Student: How can a binder cover exposed methionines, prolines and a valine while also accommodating the charged side chains around them? That is the problem posed by this site on a DUF559 domain-containing protein from Asticcacaulis.

The target sequence is: MRPQIKLPLARKLRREMTPPEVMIWSRLKGAPNSELRFRRQHPVGPYVLDFYCAKARLAIEIDGQIHGLAVVAHKDEQRDTWLRSQGIDVIRINAADVMADADAVAGIIWDSASARLQR

The starting minibinder, 90 residues long, is: QEIPSEEEAIDYIYKVFKEFTSDFLIPFEDRNEFKEESDDYMDLIIYLMKLVAKGDREKLREVWESLSEEERRFIENFIKQWEEYKKAAQ

Structure prediction before any mutation:
Amino acid sequence: MRPQIKLPLARKLRREMTPPEVMIWSRLKGAPNSELRFRRQHPVGPYVLDFYCAKARLAIEIDGQIHGLAVVAHKDEQRDTWLRSQGIDVIRINAADVMADADAVAGIIWDSASARLQR
Amino acid sequence: QEIPSEEEAIDYIYKVFKEFTSDFLIPFEDRNEFKEESDDYMDLIIYLMKLVAKGDREKLREVWESLSEEERRFIENFIKQWEEYKKAAQ
């Protein structure tokens, strides 16, 4: 059984979204169709994904850590391996890139999600 | 005597969110996802951004005046973080 204990934590994380995450979410929230719909702070197994498109099986992670904590960095490989085992691809985006041009970042996200929906 | 007014707070919020929003493609015909029972402050931020994009300062004032201290504090912290991210991106 997959644990469902993560749902309360996901709601707390939604309350603490950072400015680059809000900038991206504001562009993703109005998806033009249901196949490209992203959810924010989506729990999956032991992890919580910043943004997730179920139809594309695509997760978007905004890396906003200015301090560059080593613990966060080395956990990414284990997390990616697990997510890949579930058929989920992850795109990591630097918060600085979002702050510089959120529209360009959103375009990359849309292109990636659309490409995954193709047969 | 020199207590910041609500009007000064509203002007500052409007100015900051105007810098946030440029070509904000949020469909107005979608359901308003900010519900009275929702405690999702990110939808509150996006709703405020929609109001600023429309230029609806009167509605922004009404919403700000109706917010709890917790909600106001969240918005103020969000703006503070935005300023920090903006400085780091230089």

Tutor: Burying nonpolar surface is generally favorable, but burying a charge without a partner is costly. Every structure and binding effect we discuss is computed, with none measured.

Student: What happens in the first trial, with E33K in a binder loop and F78W in helix 5?

Tutor: The pair is predicted to impair binding and is dropped. Binder Glu33 has no stable contact, whereas Phe78 rests on target Pro19 and Val22. The mutant cannot be placed reliably. Tryptophan may be too bulky there, but the charge reversal could also matter.

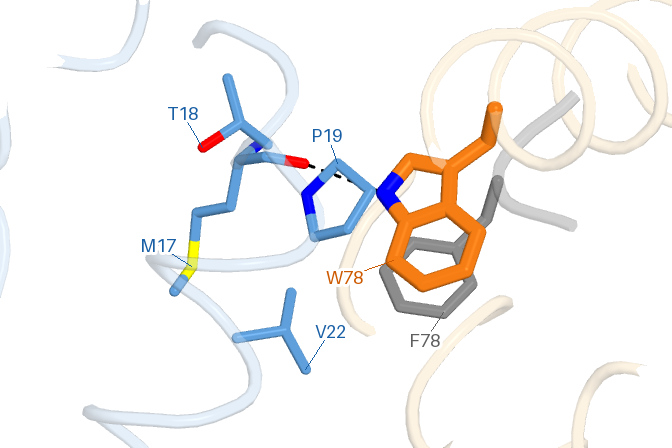
F78W beside target Met17, Thr18, Pro19 and Val22, with the old side chain gray, the new one orange and target residues blue. In every panel, a dashed line is a polar contact in that particular model; the text goes by what most predictions agree on, which may be fewer bonds.

Student: What about E36P in a loop with I46L in helix 3?

Tutor: Predicted affinity rises, making this the best design so far. Binder position 36 makes no lasting contact either way. Ile46 lies against target Trp25 and Ser26, while Leu46 only grazes target Val22, Trp25 and Lys29. The binder shifts, and its Tyr85 gains a hydrogen bond to the backbone of target Ile66, so the benefit may come from overall fit.

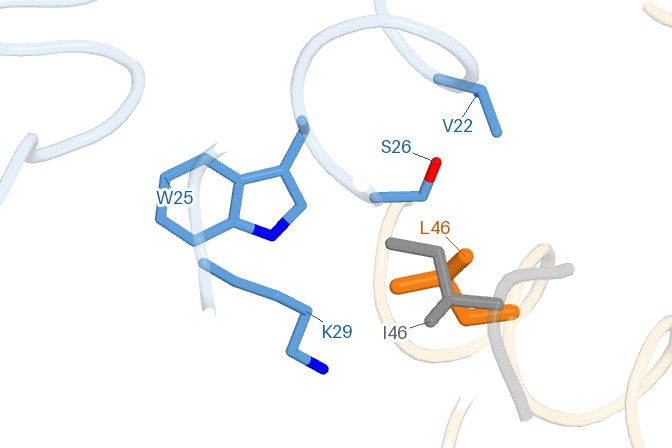
I46L near target Val22, Trp25, Ser26 and Lys29.

Student: And adding D23E in helix 2 and E84R in helix 5?

Tutor: Predicted affinity is about unchanged, and neither is kept. Neither acid at binder position 23 engages the target, and both side chains at 84 merely brush target Ile66.

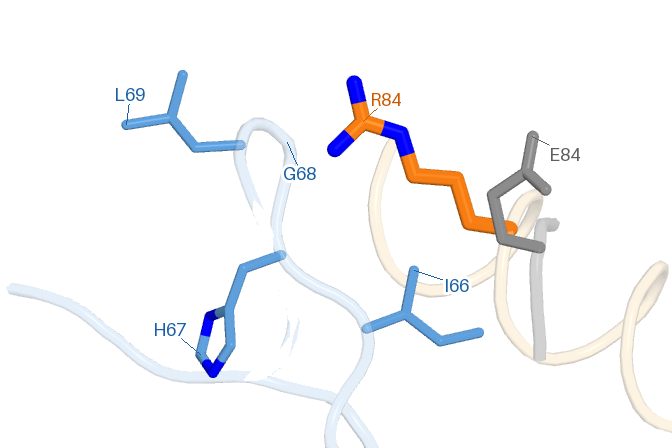
E84R with target Ile66, His67, Gly68 and Leu69.

Student: What does P27G, in helix 2, do alone?

Tutor: It is expected to enhance affinity and is carried forward. Neither residue contacts the target steadily, but the binder resettles: its Phe20 gains a backbone hydrogen bond with target Arg27, and its Leu25 and Leu46 meet target Ser26, though some other packing is lost. Replacing rigid proline with flexible glycine may permit this arrangement.

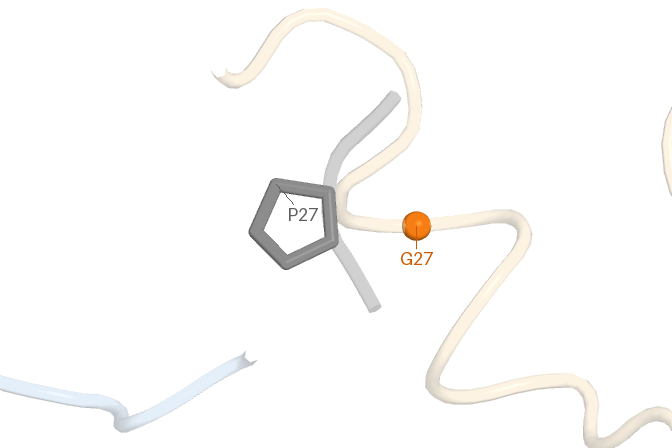
P27G, with the old binder laid onto the new pose.

Student: How do S22G in a loop and I75V in helix 5 fare?

Tutor: They score about level with the best design so far and are left behind. Binder Ser22 loses its hydrogen bond to target Asp103, while position 75 stays out of contact. That bond may be worth little, or new packing of binder Phe74 on target Glu16 may compensate.

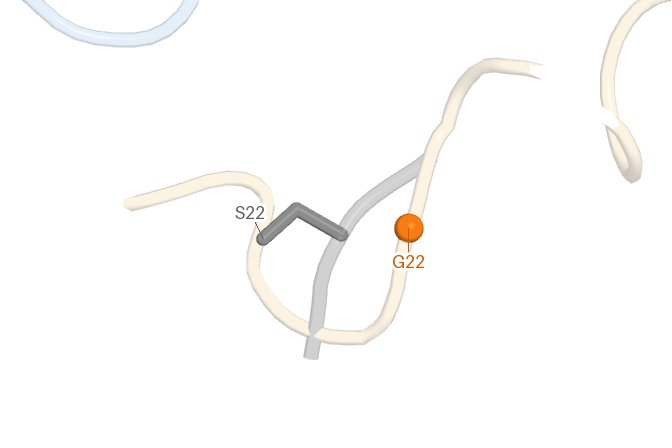
S22G, with the old binder superimposed on the new pose.

Student: What follows from L25N in helix 2?

Tutor: Predicted affinity falls sharply, so leucine stays. Binder Leu25 sits against target Ser26, whereas asparagine hardly reaches target Arg27. The pose changes, and binder Phe20 loses its backbone hydrogen bond. Leucine's nonpolar bulk probably helps seat this segment.

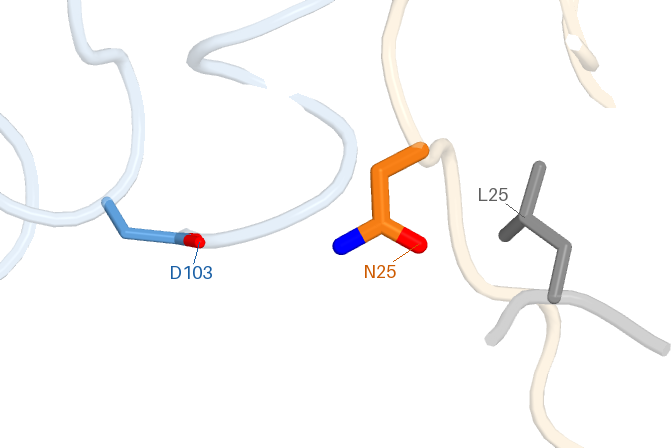
L25N near target Asp103, with the old binder overlaid on the new pose.

Student: And D23A in helix 2 with D43E in helix 3?

Tutor: This trial scores below the best design so far, which stands. Binder position 23 still has no partner, while the longer acid at 43 moves its salt bridge from target Arg40 to Lys29. Binder Leu25 also leaves target Ser26. Either mutation could be responsible.

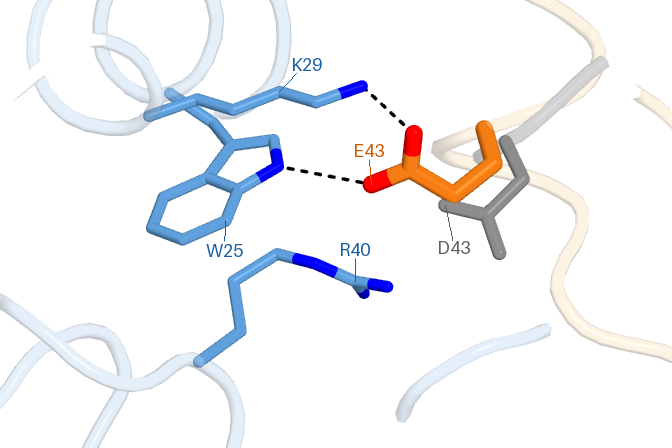
D43E among target Trp25, Lys29 and Arg40.

Student: What if the loop mutation E33K comes with Y85H in helix 5?

Tutor: They are expected to reduce affinity and are discarded. Binder position 33 remains out of contact. Binder Tyr85 spans target Thr18, Pro19, Pro20, Ile66, Ala95 and Met99; histidine keeps only Pro20, Ile66 and Met99, with a hydrogen bond to the Ile66 backbone. The smaller, more polar ring plausibly covers this patch less well, although its effect is not isolated.

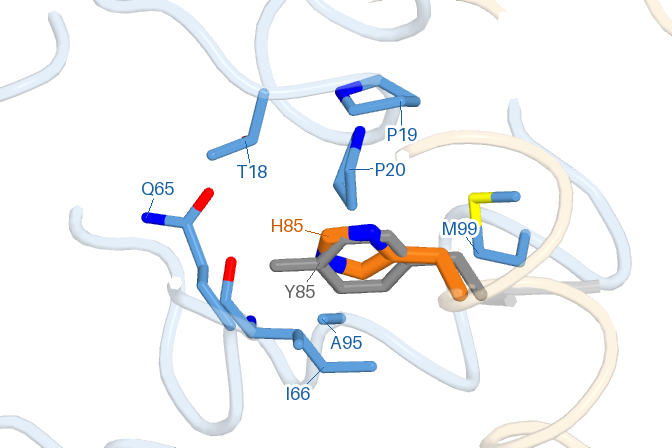
Y85H with target Thr18, Pro19, Pro20, Gln65, Ile66, Ala95 and Met99.

Student: How does L25N do alongside A89L, near the end of helix 5?

Tutor: The combination is predicted to impair binding and is not kept. Binder Asn25 makes a backbone hydrogen bond with target Arg27, but binder Phe20 loses its own. Binder Ala89 nestles against target Ala96 and Met99, while leucine, in a shifted pose, only skims target Ile66, His67 and Met99. A larger side chain need not pack better.

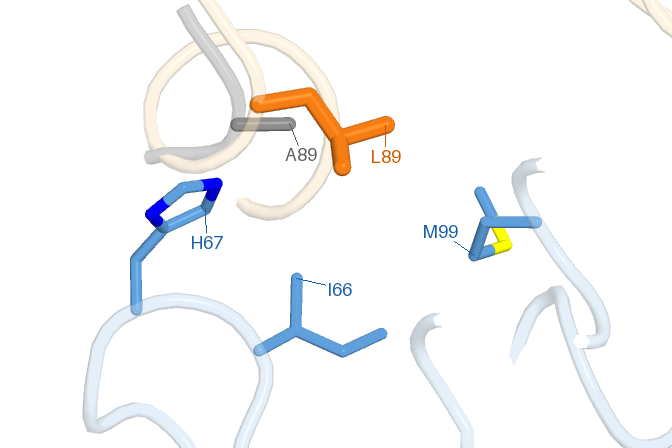
A89L near target Ile66, His67 and Met99, with the old binder laid onto the new pose.

Student: What about F34Y in a loop and K86F in helix 5?

Tutor: Predicted affinity falls, and both are dropped. Neither ring at binder position 34 engages the target. Binder Lys86 lightly touches target Met99, a contact phenylalanine loses, so the added nonpolar surface finds no partner there. Binder Leu25 and Ala89 lose packing too.

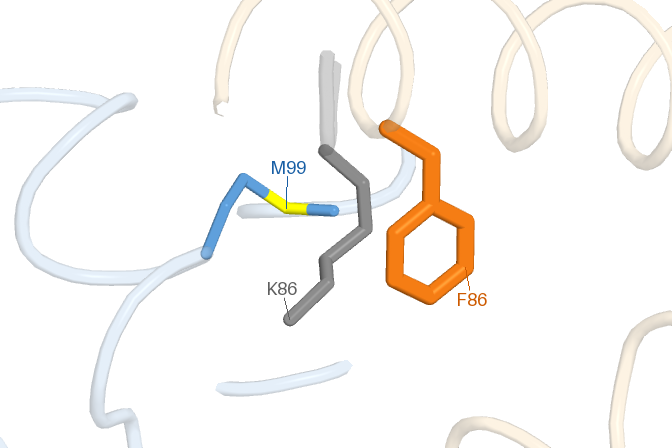
K86F beside target Met99.

Student: What does D23A do by itself?

Tutor: It scores below the best design so far, so aspartate stays. Neither residue has a steady target contact, yet binder Phe20, Leu25 and Ala89 lose their respective contacts with target Arg27, Ser26 and Ala96. The aspartate may support the shape of helix 2. The earlier loss with D43E therefore cannot be pinned on the altered salt bridge.

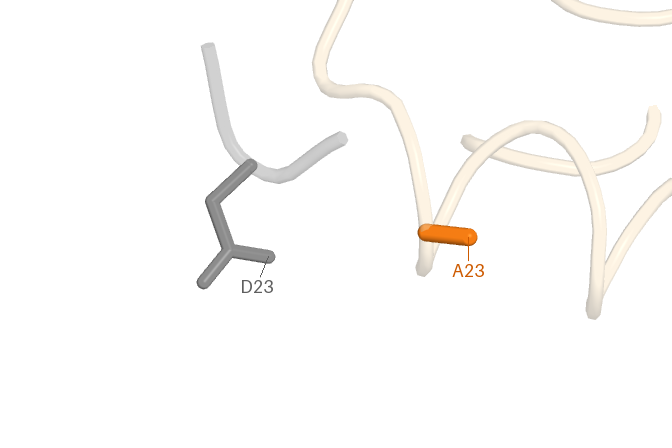
D23A, with the old binder overlaid on the new pose.

Student: And Q81M with Y85R, both in helix 5?

Tutor: They are expected to reduce affinity greatly and are rejected. Binder Gln81 and Tyr85 both lie against target Pro19, and no dependable pose emerges for the mutant. A charged arginine probably suits the tyrosine's largely nonpolar patch poorly, though the methionine may contribute.

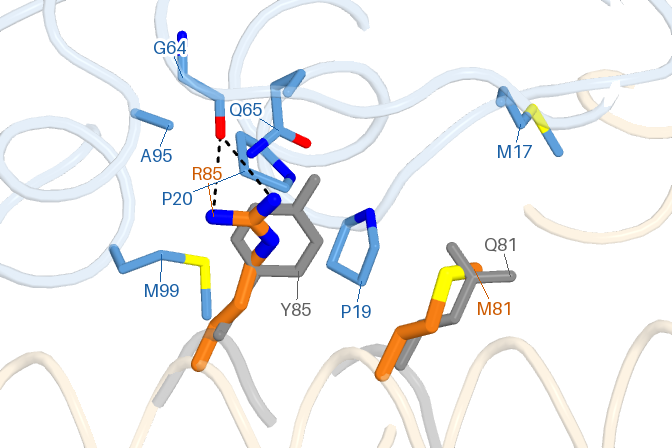
Y85R and Q81M with target Met17, Pro19, Pro20, Gly64, Gln65, Ala95 and Met99.

Student: How does the loop mutation E33W fare?

Tutor: It is predicted to impair binding, so glutamate remains. Unlike binder Glu33, tryptophan just reaches target Lys29, but the binder moves and loses the same Phe20, Leu25 and Ala89 contacts as with D23A. Both trials with lysine here also score lower, suggesting an indirect role for the glutamate.

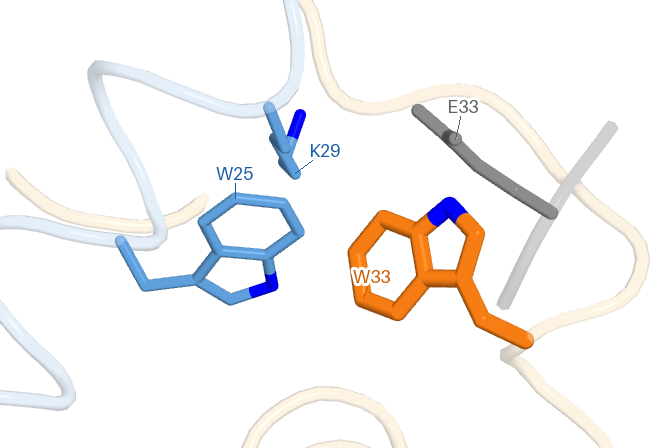
E33W near target Trp25 and Lys29, with the old binder superimposed on the new pose.

Student: What about D39G in a loop and F78G in helix 5?

Tutor: Predicted affinity falls steeply, and neither is retained. Binder Asp39 only grazes target Arg15, while binder Phe78 covers target Pro19 and Val22. With two glycines, the complex cannot be modelled with confidence. Losing the ring is a likely cause, and glycine can also destabilize a helix, but the mutations are not separated.

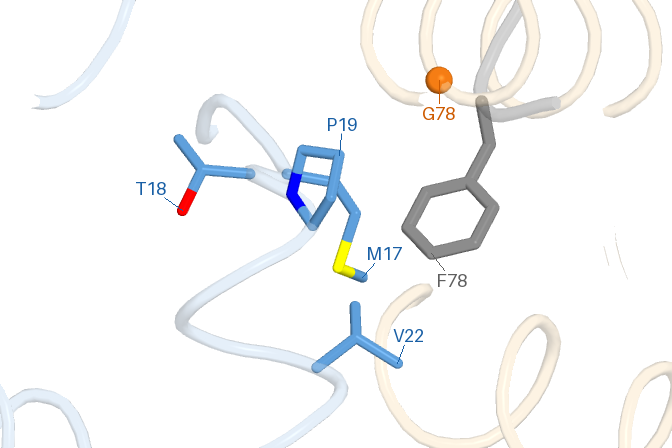
F78G beside target Met17, Thr18, Pro19 and Val22.

Student: And D40L in a loop with L46I, restoring the original helix 3 residue?

Tutor: That scores far below the best design so far and is dropped. Binder Asp40 forms salt bridges with target Arg14 and Arg40, whereas leucine holds no contact. Binder Ile46 keeps the packing on target Trp25 and Ser26 and adds Lys29. Lost charge pairing seems the likelier explanation.

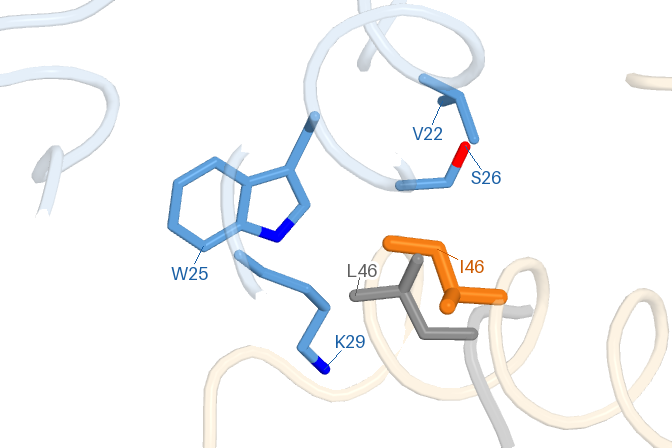
L46I with target Val22, Trp25, Ser26 and Lys29.

Student: What comes of L46A in helix 3 and Q81R in helix 5?

Tutor: The pair is expected to reduce affinity and is set aside. Alanine at binder position 46 keeps target Ser26 but no longer reaches Trp25, while arginine, like glutamine, rests on target Pro19. Reduced nonpolar packing may outweigh a new salt bridge between binder Asp39 and target Arg11.

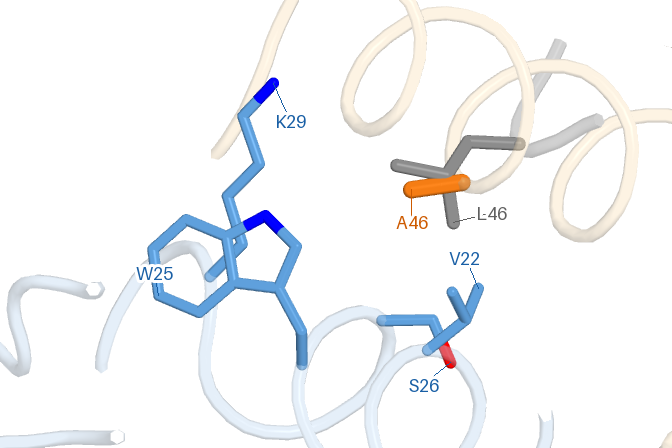
L46A near target Val22, Trp25, Ser26 and Lys29.

Student: What about F20M in helix 1 and N77K in helix 5?

Tutor: They are predicted to improve binding greatly, and both are kept. Binder Met20 preserves phenylalanine's packing on target Met23 and its backbone hydrogen bond with target Arg27. Binder Asn77 has no target partner, but lysine forms a salt bridge with target Glu16. The pose shifts, adding a backbone hydrogen bond between binder Thr21 and target Arg27 and bringing binder Met49 onto target Val22. The charge pair plausibly helps, but neither mutation can take sole credit.

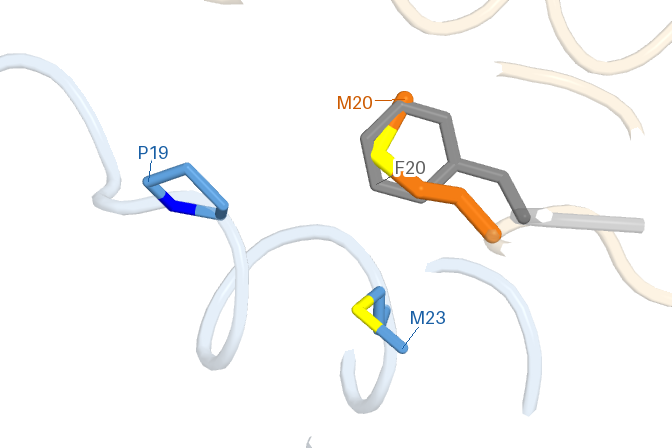
F20M beside target Pro19 and Met23.

Student: And S22E in a loop with F78M in helix 5?

Tutor: Predicted affinity falls a long way, so neither is adopted. Binder Ser22 now lies against target Arg27, a contact glutamate loses. Methionine at binder position 78 keeps target Pro19 and Val22 and adds Met17 and Thr18 as the pose shifts. Touching more residues may not replace the fit of a rigid ring, though the glutamate could equally be at fault.

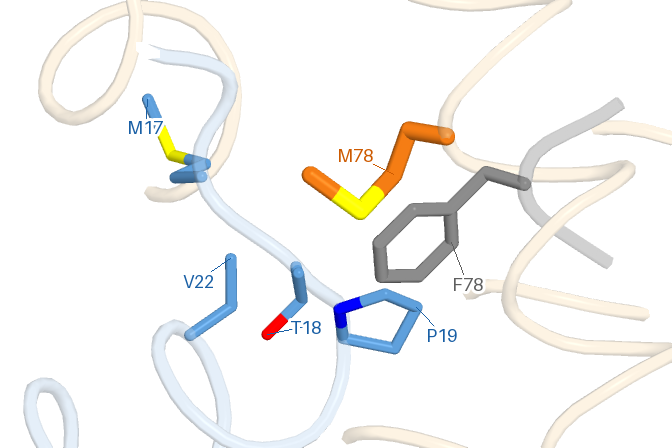
F78M with target Met17, Thr18, Pro19 and Val22.

Student: Which design is best overall?

Tutor: The one carrying F20M, P27G, E36P, I46L and N77K. It scores far above the start, and its interface is confidently predicted.

Its sequence is: QEIPSEEEAIDYIYKVFKEMTSDFLIGFEDRNEFKPESDDYMDLILYLMKLVAKGDREKLREVWESLSEEERRFIEKFIKQWEEYKKAAQ

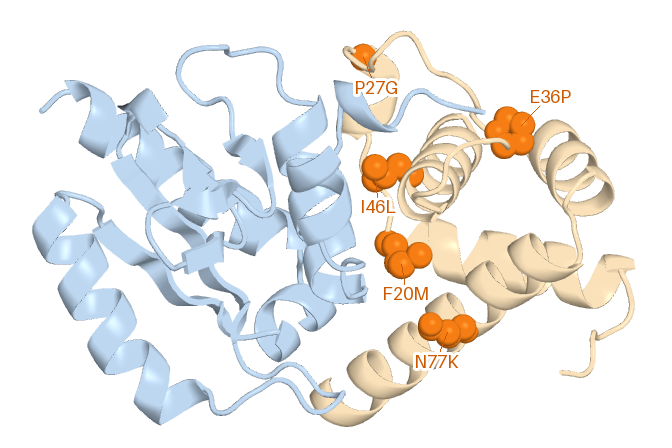
The whole final complex, with the target pale blue, the binder pale orange and side chains that differ from the start as orange spheres.

Student: What does this target want from a binder?

Tutor: The predictions favor an aromatic face on helix 5, with binder Phe78, Trp82 and Tyr85 covering the patch around target Pro19, Val22 and Met99. Beside it, they favor nonpolar side chains: binder Met20 on target Met23, and binder Leu25, Leu46 and Met49 around target Ser26. Complementary charges complete the interface, pairing binder Asp30, Asp40 and Lys77 with target Lys29, Arg40 and Glu16, respectively.

They also favor binder Gly27, Asp23 and Glu33, which may help preserve backbone hydrogen bonding with target Arg27 without steady contacts of their own. They disfavor asparagine at binder position 25 and, on the less certain evidence of paired mutations, replacing the rings at 78 and 85, shrinking Leu46 or removing the charge at 40.